Changing a nanobody against a T9SS sorting domain

The target was a T9SS type A sorting domain-containing protein from Ignavibacterium sp.

Target sequence: MGKGMITANTSDYHLNENYPNPFNPITKIRFVIPNEVRNLKDFSSQAPRNDNALVTLKVYDILGNEIATLVNEEKPAGVYEVEFNASNLPSGVYIYKLQAGSFIDVKKMILSK

Starting nanobody, numbered sequentially along its chain: EVQLVESGGGLVQPGGSLRLSCAASGVTFSSYDMGWFRQAPGKGREFVATHSNPGGGYRTNYADSVKGRFTISRDNAGNSVYLQMNSLRAEDTAVYYCLFLYEGTSPSSRLNIYWGQGTQVTVSS

Structure prediction before any mutation:
Amino acid sequence: MGKGMITANTSDYHLNENYPNPFNPITKIRFVIPNEVRNLKDFSSQAPRNDNALVTLKVYDILGNEIATLVNEEKPAGVYEVEFNASNLPSGVYIYKLQAGSFIDVKKMILSK
Amino acid sequence: EVQLVESGGGLVQPGGSLRLSCAASGVTFSSYDMGWFRQAPGKGREFVATHSNPGGGYRTNYADSVKGRFTISRDNAGNSVYLQMNSLRAEDTAVYYCLFLYEGTSPSSRLNIYWGQGTQVTVSS
Repeated sequence: MGKGMITANTSDYHLNENYPNPFNPITKIRFVIPNEVRNLKDFSSQAPRNDNALVTLKVYDILGNEIATLVNEEKPAGVYEVEFNASNLPSGVYIYKLQAGSFIDVKKMILSK
Repeated sequence: EVQLVESGGGLVQPGGSLRLSCAASGVTFSSYDMGWFRQAPGKGREFVATHSNPGGGYRTNYADSVKGRFTISRDNAGNSVYLQMNSLRAEDTAVYYCLFLYEGTSPSSRLNIYWGQGTQVTVSS
């Protein structure tokens, strides 16, 4: 009965690697907000509808200083792509963090001017 | 767990050369980045160069101020990184820090950042 199993790519949160990487000075960051209703088979009685889940996507430098907030709003289920413009930043290694409800992921990106 | 040992700093005249080395120990992963940052007196730590392998071919990246003068390289085992610094200038005077960066296996610690102790480079006319 494993035939036809769907991977979790359409039912899960996901933070993609930025593209291009290295970038100069513009890169795009993709992420996925899943349909929360499709998670009703979670056996937890606390599997909440996250109608109020705030989505944040923030950029930090390698020392941990916050540089920018790219997303700070409630978002419906979907696939999103946001642009980061680093024209006013020096070359280096930067970090972007997606937080959406209990989901957190962090990735690096390389600015090469 | 990862420990970085830097060496190769010193005093040099303008136009001179130095080669910095950074050896990483305690490395149990095959995919990670290494690089160099520097901090001049009274300034923040700034990017110099990276040698990265984020899932496809090795890539090098340089700050504009050092392109053509500095070359980053990595040994065959990948656990040591070198910075060849040629045509040194007074503005290259700084403490140079080795960077080691990898994604960990722990859900609560996805991105791990390690810094060396720093090695002083002084370019004095």

All structures and binding outcomes here were computed, and none was checked by experiment.

We began with S52R, in the nanobody's CDR2, where the serine only grazed the target's I110. Predicted affinity fell sharply, and the variant had no reliable docked position. A long, charged arginine was probably hard to fit beside that hydrophobic residue. The starting design remained the running best.

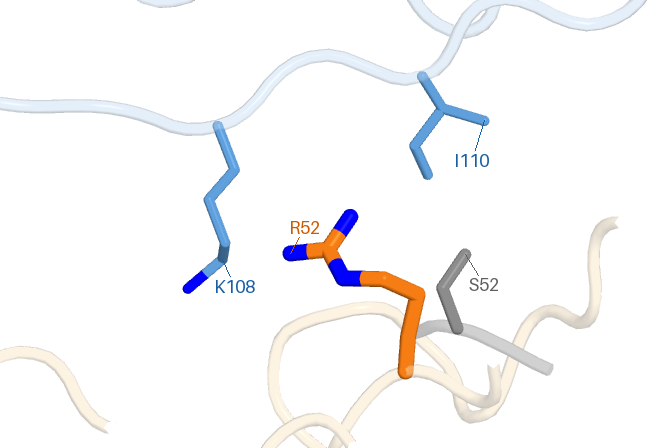
S52R near the target's K108 and I110, with the old side chain gray, the new one orange and target residues blue. Dashes in these pictures mark polar contacts in a single prediction; some don't hold up in repeat predictions, and the text doesn't count them.

Next came L101A in CDR3, where the leucine lay against the target's K108. The result was a large predicted loss, with no trustworthy binding arrangement. Alanine keeps little of leucine's hydrocarbon, so it may have left a gap at the interface.

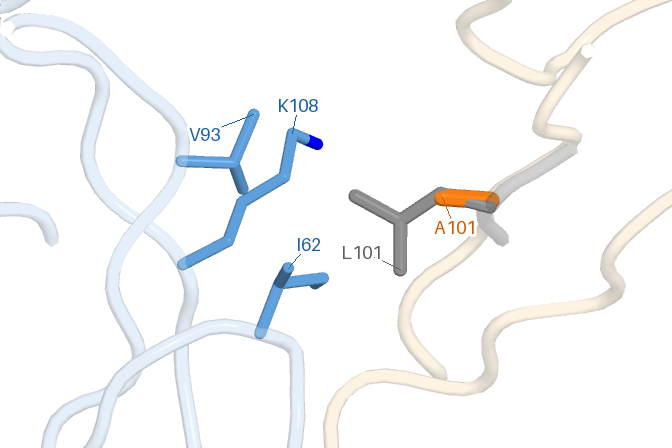
L101A laid onto the earlier pose, with the target's I62, V93 and K108.

Nearby in CDR3, L99P replaced a leucine in light contact with the target's I62 and V93. Predicted affinity dropped steeply, and the complex could not be placed with confidence. Proline restricts the backbone and lacks an amide hydrogen, so it may have distorted the base of the loop.

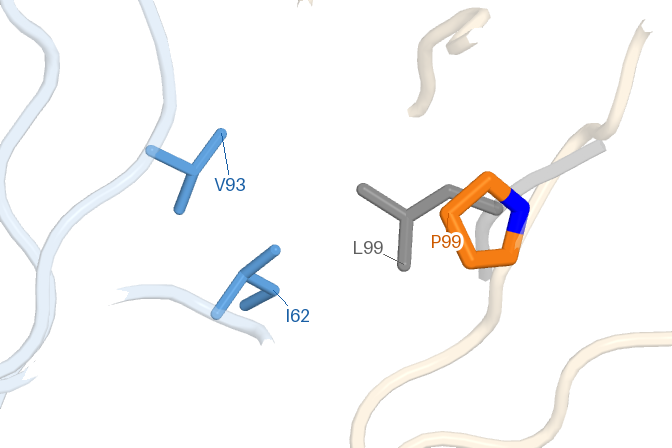
L99P laid onto the earlier pose, with the target's I62 and V93.

T50M/L101I changed two loops together. In CDR2, T50 brushed the target's V93 and I110, while L101 rested on the target's K108. This brought a predicted gain, and the variant became the running best. M50 still touched its two partners lightly, and I101 still lay against K108. The contacts therefore explained little, and neither change could take the credit alone.

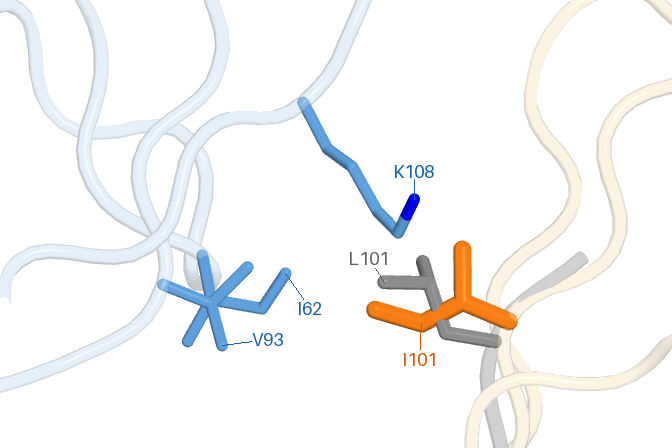
L101I with the target's I62, V93 and K108.

On that background, I113F enlarged a CDR3 residue that just reached the target's I62 and I95. Predicted affinity fell, and the isoleucine stayed. The phenylalanine actually sat more fully against both residues, so the contacts did not account for the loss. Closer packing was evidently no guarantee of a better design.

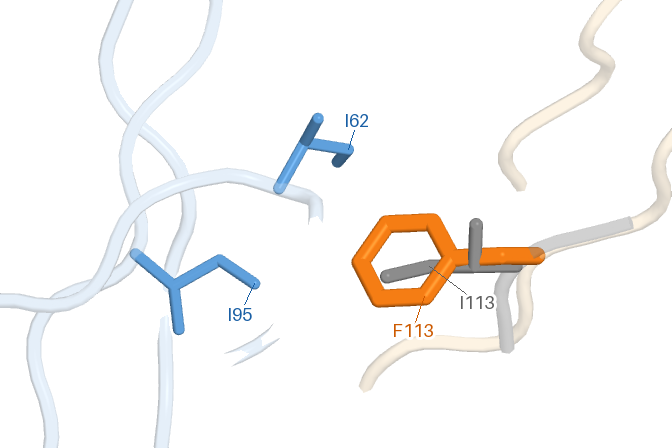
I113F with the target's I62 and I95.

M50W returned to CDR2, where the methionine skimmed the target's V93 and I110. Predicted affinity rose, making this the running best, now with W50 and I101. The tryptophan settled against both target residues, although the nanobody's I101 lost its packing on K108. The broad ring probably covered this hydrophobic patch on the target's strands better than a slender, flexible methionine.

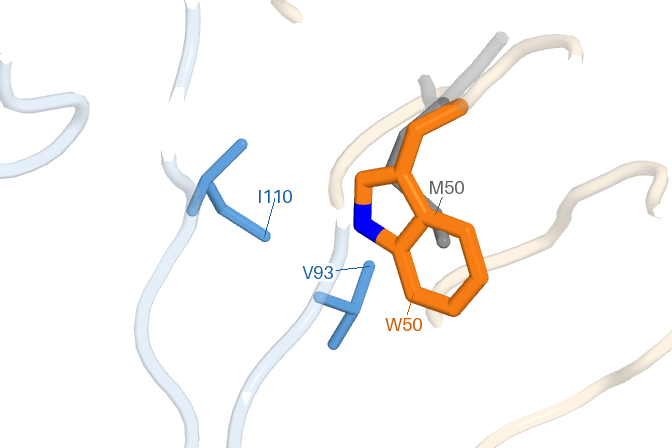
M50W with the target's V93 and I110.

R59H/I101R altered two lightly engaged residues. R59 in CDR2 grazed the target's N21 and P22, and I101 grazed its I62 and K108. A large predicted loss followed, and no dependable pose emerged. Arginine at 101 would bring positive charge near both a lysine and a hydrophobic surface, a plausible problem, though the histidine may have contributed too.

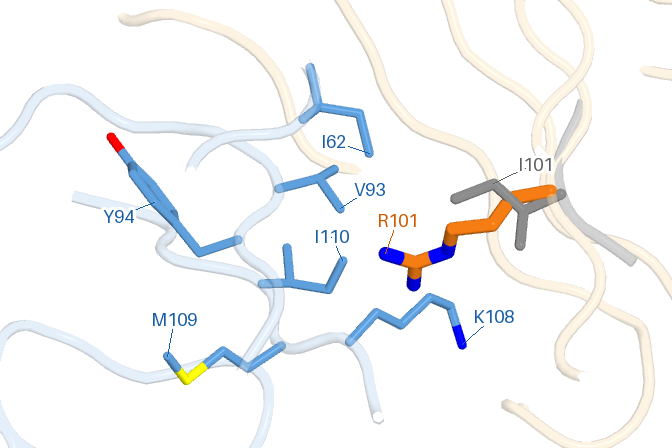
I101R laid onto the earlier pose, with target residues including I62, V93, K108 and I110.

In L99P/L111I, both changes lay in CDR3. L99 now rested on the target's I62, and L111 on its I95, V106 and K107. Predicted affinity fell far below the running best, again without a convincing docked structure. The proline had done similar damage alone, so this said little about isoleucine at 111.

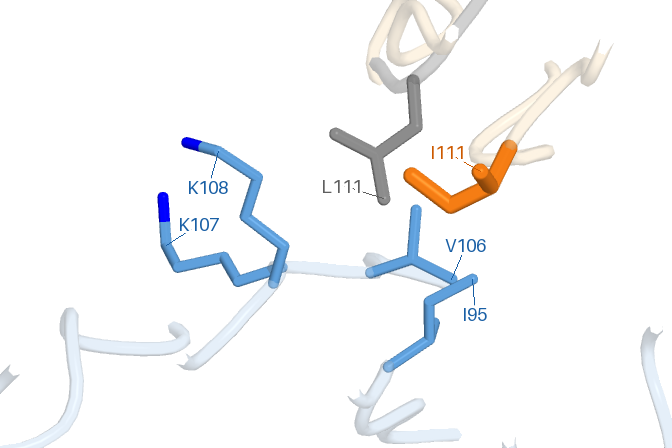
L111I laid onto the earlier pose, with the target's I95, V106, K107 and K108.

N53E put a negative charge in CDR2, where the asparagine lightly touched the target's K108. The outcome was a predicted loss. Although glutamate can pair with lysine, E53 made no lasting target contact. In CDR3, R110 also lost its packing on the target's V106, and L111 on K107. The change may have unsettled the neighboring loop without earning a salt bridge in return.

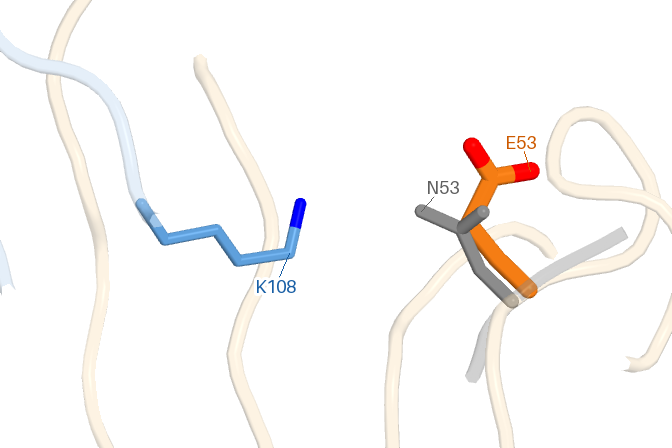
N53E with the target's K108.

W50L/R110N replaced the tryptophan covering the target's V93 and I110, along with a CDR3 arginine. That arginine formed a salt bridge with the target's D105 and lay against V106, but also sat near the like charge of K107. Predicted affinity was essentially unchanged, and the running best stood. L50 covered the same patch, whereas N110 only brushed V106 and L111 lost its packing on K107. The nanobody's S106 and S108 gained hydrogen bonds to the target's D105, and S108 added a backbone bond to V106. These may have offset the missing salt bridge.

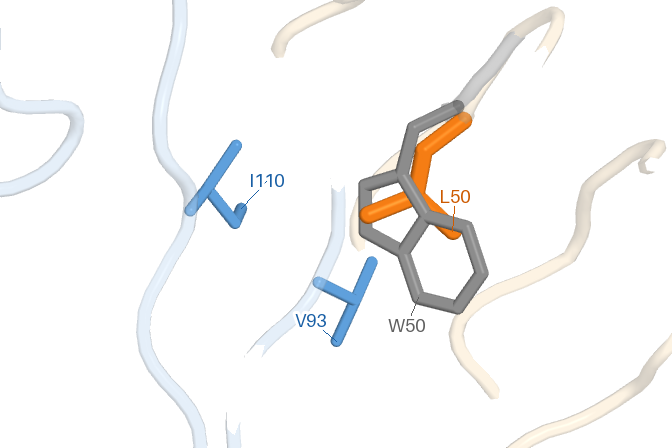
W50L with the target's V93 and I110.

P107N/L111S changed a CDR3 proline that grazed the target's I104 and D105, plus the leucine lying across I95, V106 and K107. Here the predicted loss was large. S111 had no stable partner, N107 just reached I104, and the nanobody shifted. Its I101 and E103 picked up contacts, but framework residues R45, N61 and K67 lost their holds on the target's L63, S112 and K113. Removing a hydrophobic anchor was a likely cause, although replacing proline could also have loosened the loop.

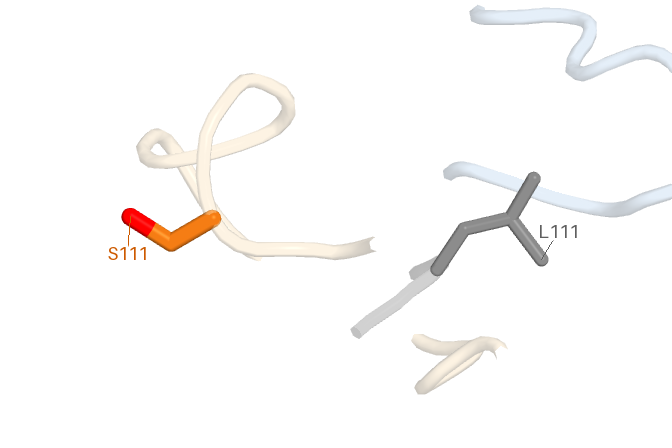
L111S, with the old binder laid onto the new pose and no target residue close enough to draw.

D33L/E103K replaced two acidic residues, in CDR1 and CDR3, that each formed a salt bridge with the target's K108. D33 also packed against it. Predicted affinity fell heavily. The nanobody took a different pose, with L33 against the target's V106, and K103 against I104 while hydrogen bonding through backbone to K97. The pair of negative charges around K108 had probably helped set the original orientation.

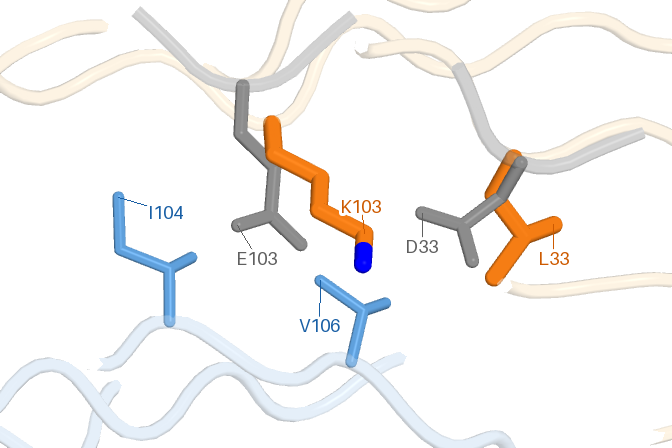
E103K and D33L with the target's I104 and V106, the old binder laid onto the new pose.

With R59I/L111E we revisited the arginine near the target's N21 and P22 and the leucine on I95, V106 and K107. This gave a large predicted loss. Neither new residue kept a steady contact, and the pose shifted. The nanobody's I101 and E103 found new contacts, but R110 let go of the target's D105 and V106, and K67 of K113. Like serine, glutamate probably suited the largely hydrophobic site at 111 poorly, though neither was tested alone.

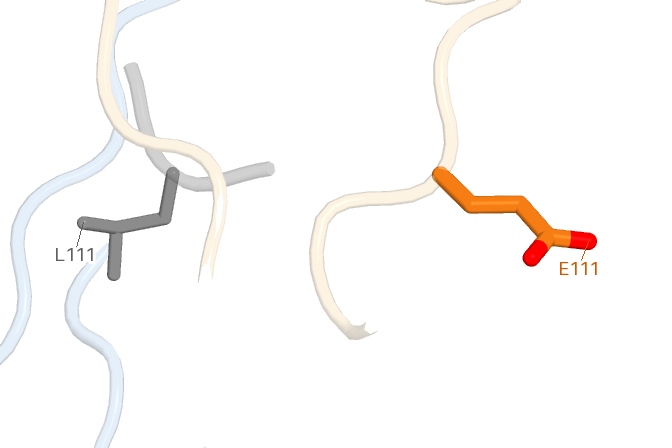
L111E, with the old binder laid onto the new pose and no target residue within drawing range.

W50T/S52T put threonine at two CDR2 positions. W50 covered the target's V93 and I110, while S52 by now had no consistent partner. Predicted affinity dropped a long way. T50 only grazed V93, and although T52 packed against I110, and the nanobody's N61 and I113 gained packing elsewhere, this did not compensate. Threonine was probably too small for the patch at 50, but the change at 52 could have shared the blame.

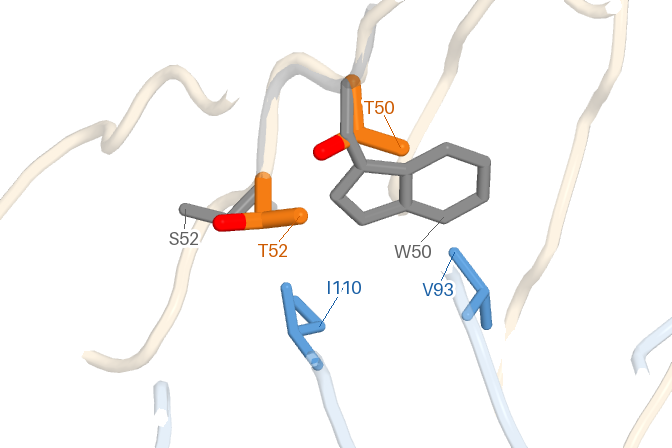
W50T and S52T with the target's V93 and I110.

R110Y changed only the arginine that paired with the target's D105, touched V106 and sat near K107. Predicted affinity held about level, so the arginine stayed. Y110 merely brushed V106, but the nanobody's S108 and S109 gained hydrogen bonds to the target's I104 and D105, respectively, and I101 regained its packing on K108. As with asparagine, the loop seemed able to trade the salt bridge for other contacts, perhaps helped by shedding a repulsion from K107.

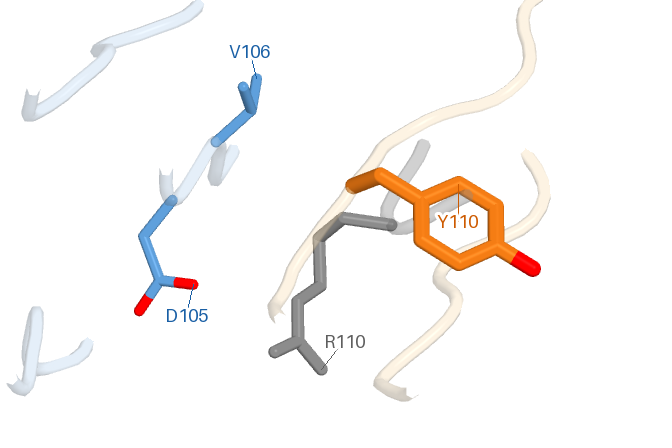
R110Y with the target's D105 and V106.

D33S replaced the CDR1 aspartate that lay against the target's K108 and paired with its charge. The predicted loss was large. S33 had no steady contact, and the nanobody docked differently. Since E103 was still present, this suggested that the aspartate itself was needed to hold the orientation.

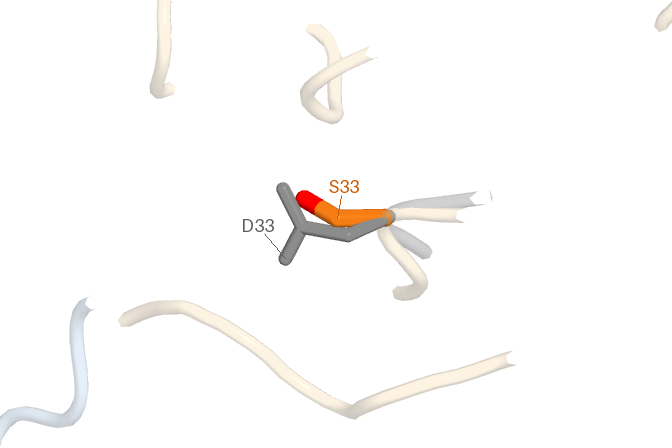
D33S, with the old binder laid onto the new pose and no target residue near enough to show.

The best design overall carried T50W/L101I. Its predicted affinity was far above that of the start, and its interface was modelled with moderate confidence.

Final nanobody: EVQLVESGGGLVQPGGSLRLSCAASGVTFSSYDMGWFRQAPGKGREFVAWHSNPGGGYRTNYADSVKGRFTISRDNAGNSVYLQMNSLRAEDTAVYYCLFIYEGTSPSSRLNIYWGQGTQVTVSS

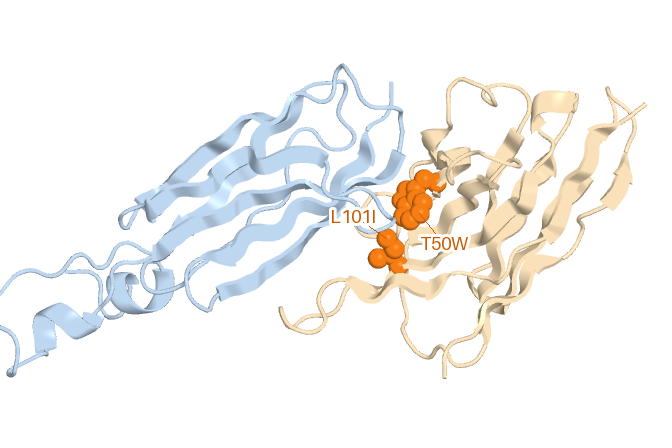
The final complex, with the target pale blue, the nanobody pale orange and the side chains that differ from the start as orange spheres.

So what did this target want? The predictions favored hydrophobic cover for its strands, with negative charge beside its K108. On the nanobody, that meant aspartate at 33, accompanied by E103, and a sizeable hydrophobic residue at 50 over the target's V93 and I110. Tryptophan had the clearest support there, and leucine was tolerated in one combination. The favored design also kept isoleucine at 101, leucine at 99 against the target's I62, and leucine at 111 against I95, V106 and K107.

Framework residues, which were never varied, completed the modelled interface. F37, R45 and W115 met the target's I62 and L63, F47 lay against S91 and G92, and N61 and K67 hydrogen bonded to S112 and K113. The nanobody's position 110 was more forgiving, despite its salt bridge.

The predictions argued against removing the acid at 33, and against arginine at 52, glutamate at 53, proline at 99, alanine at 101 and phenylalanine at 113. On the weaker evidence of paired changes, they also disfavored a return to threonine at 50, positive charge at 101 or 103, and polar residues at 111.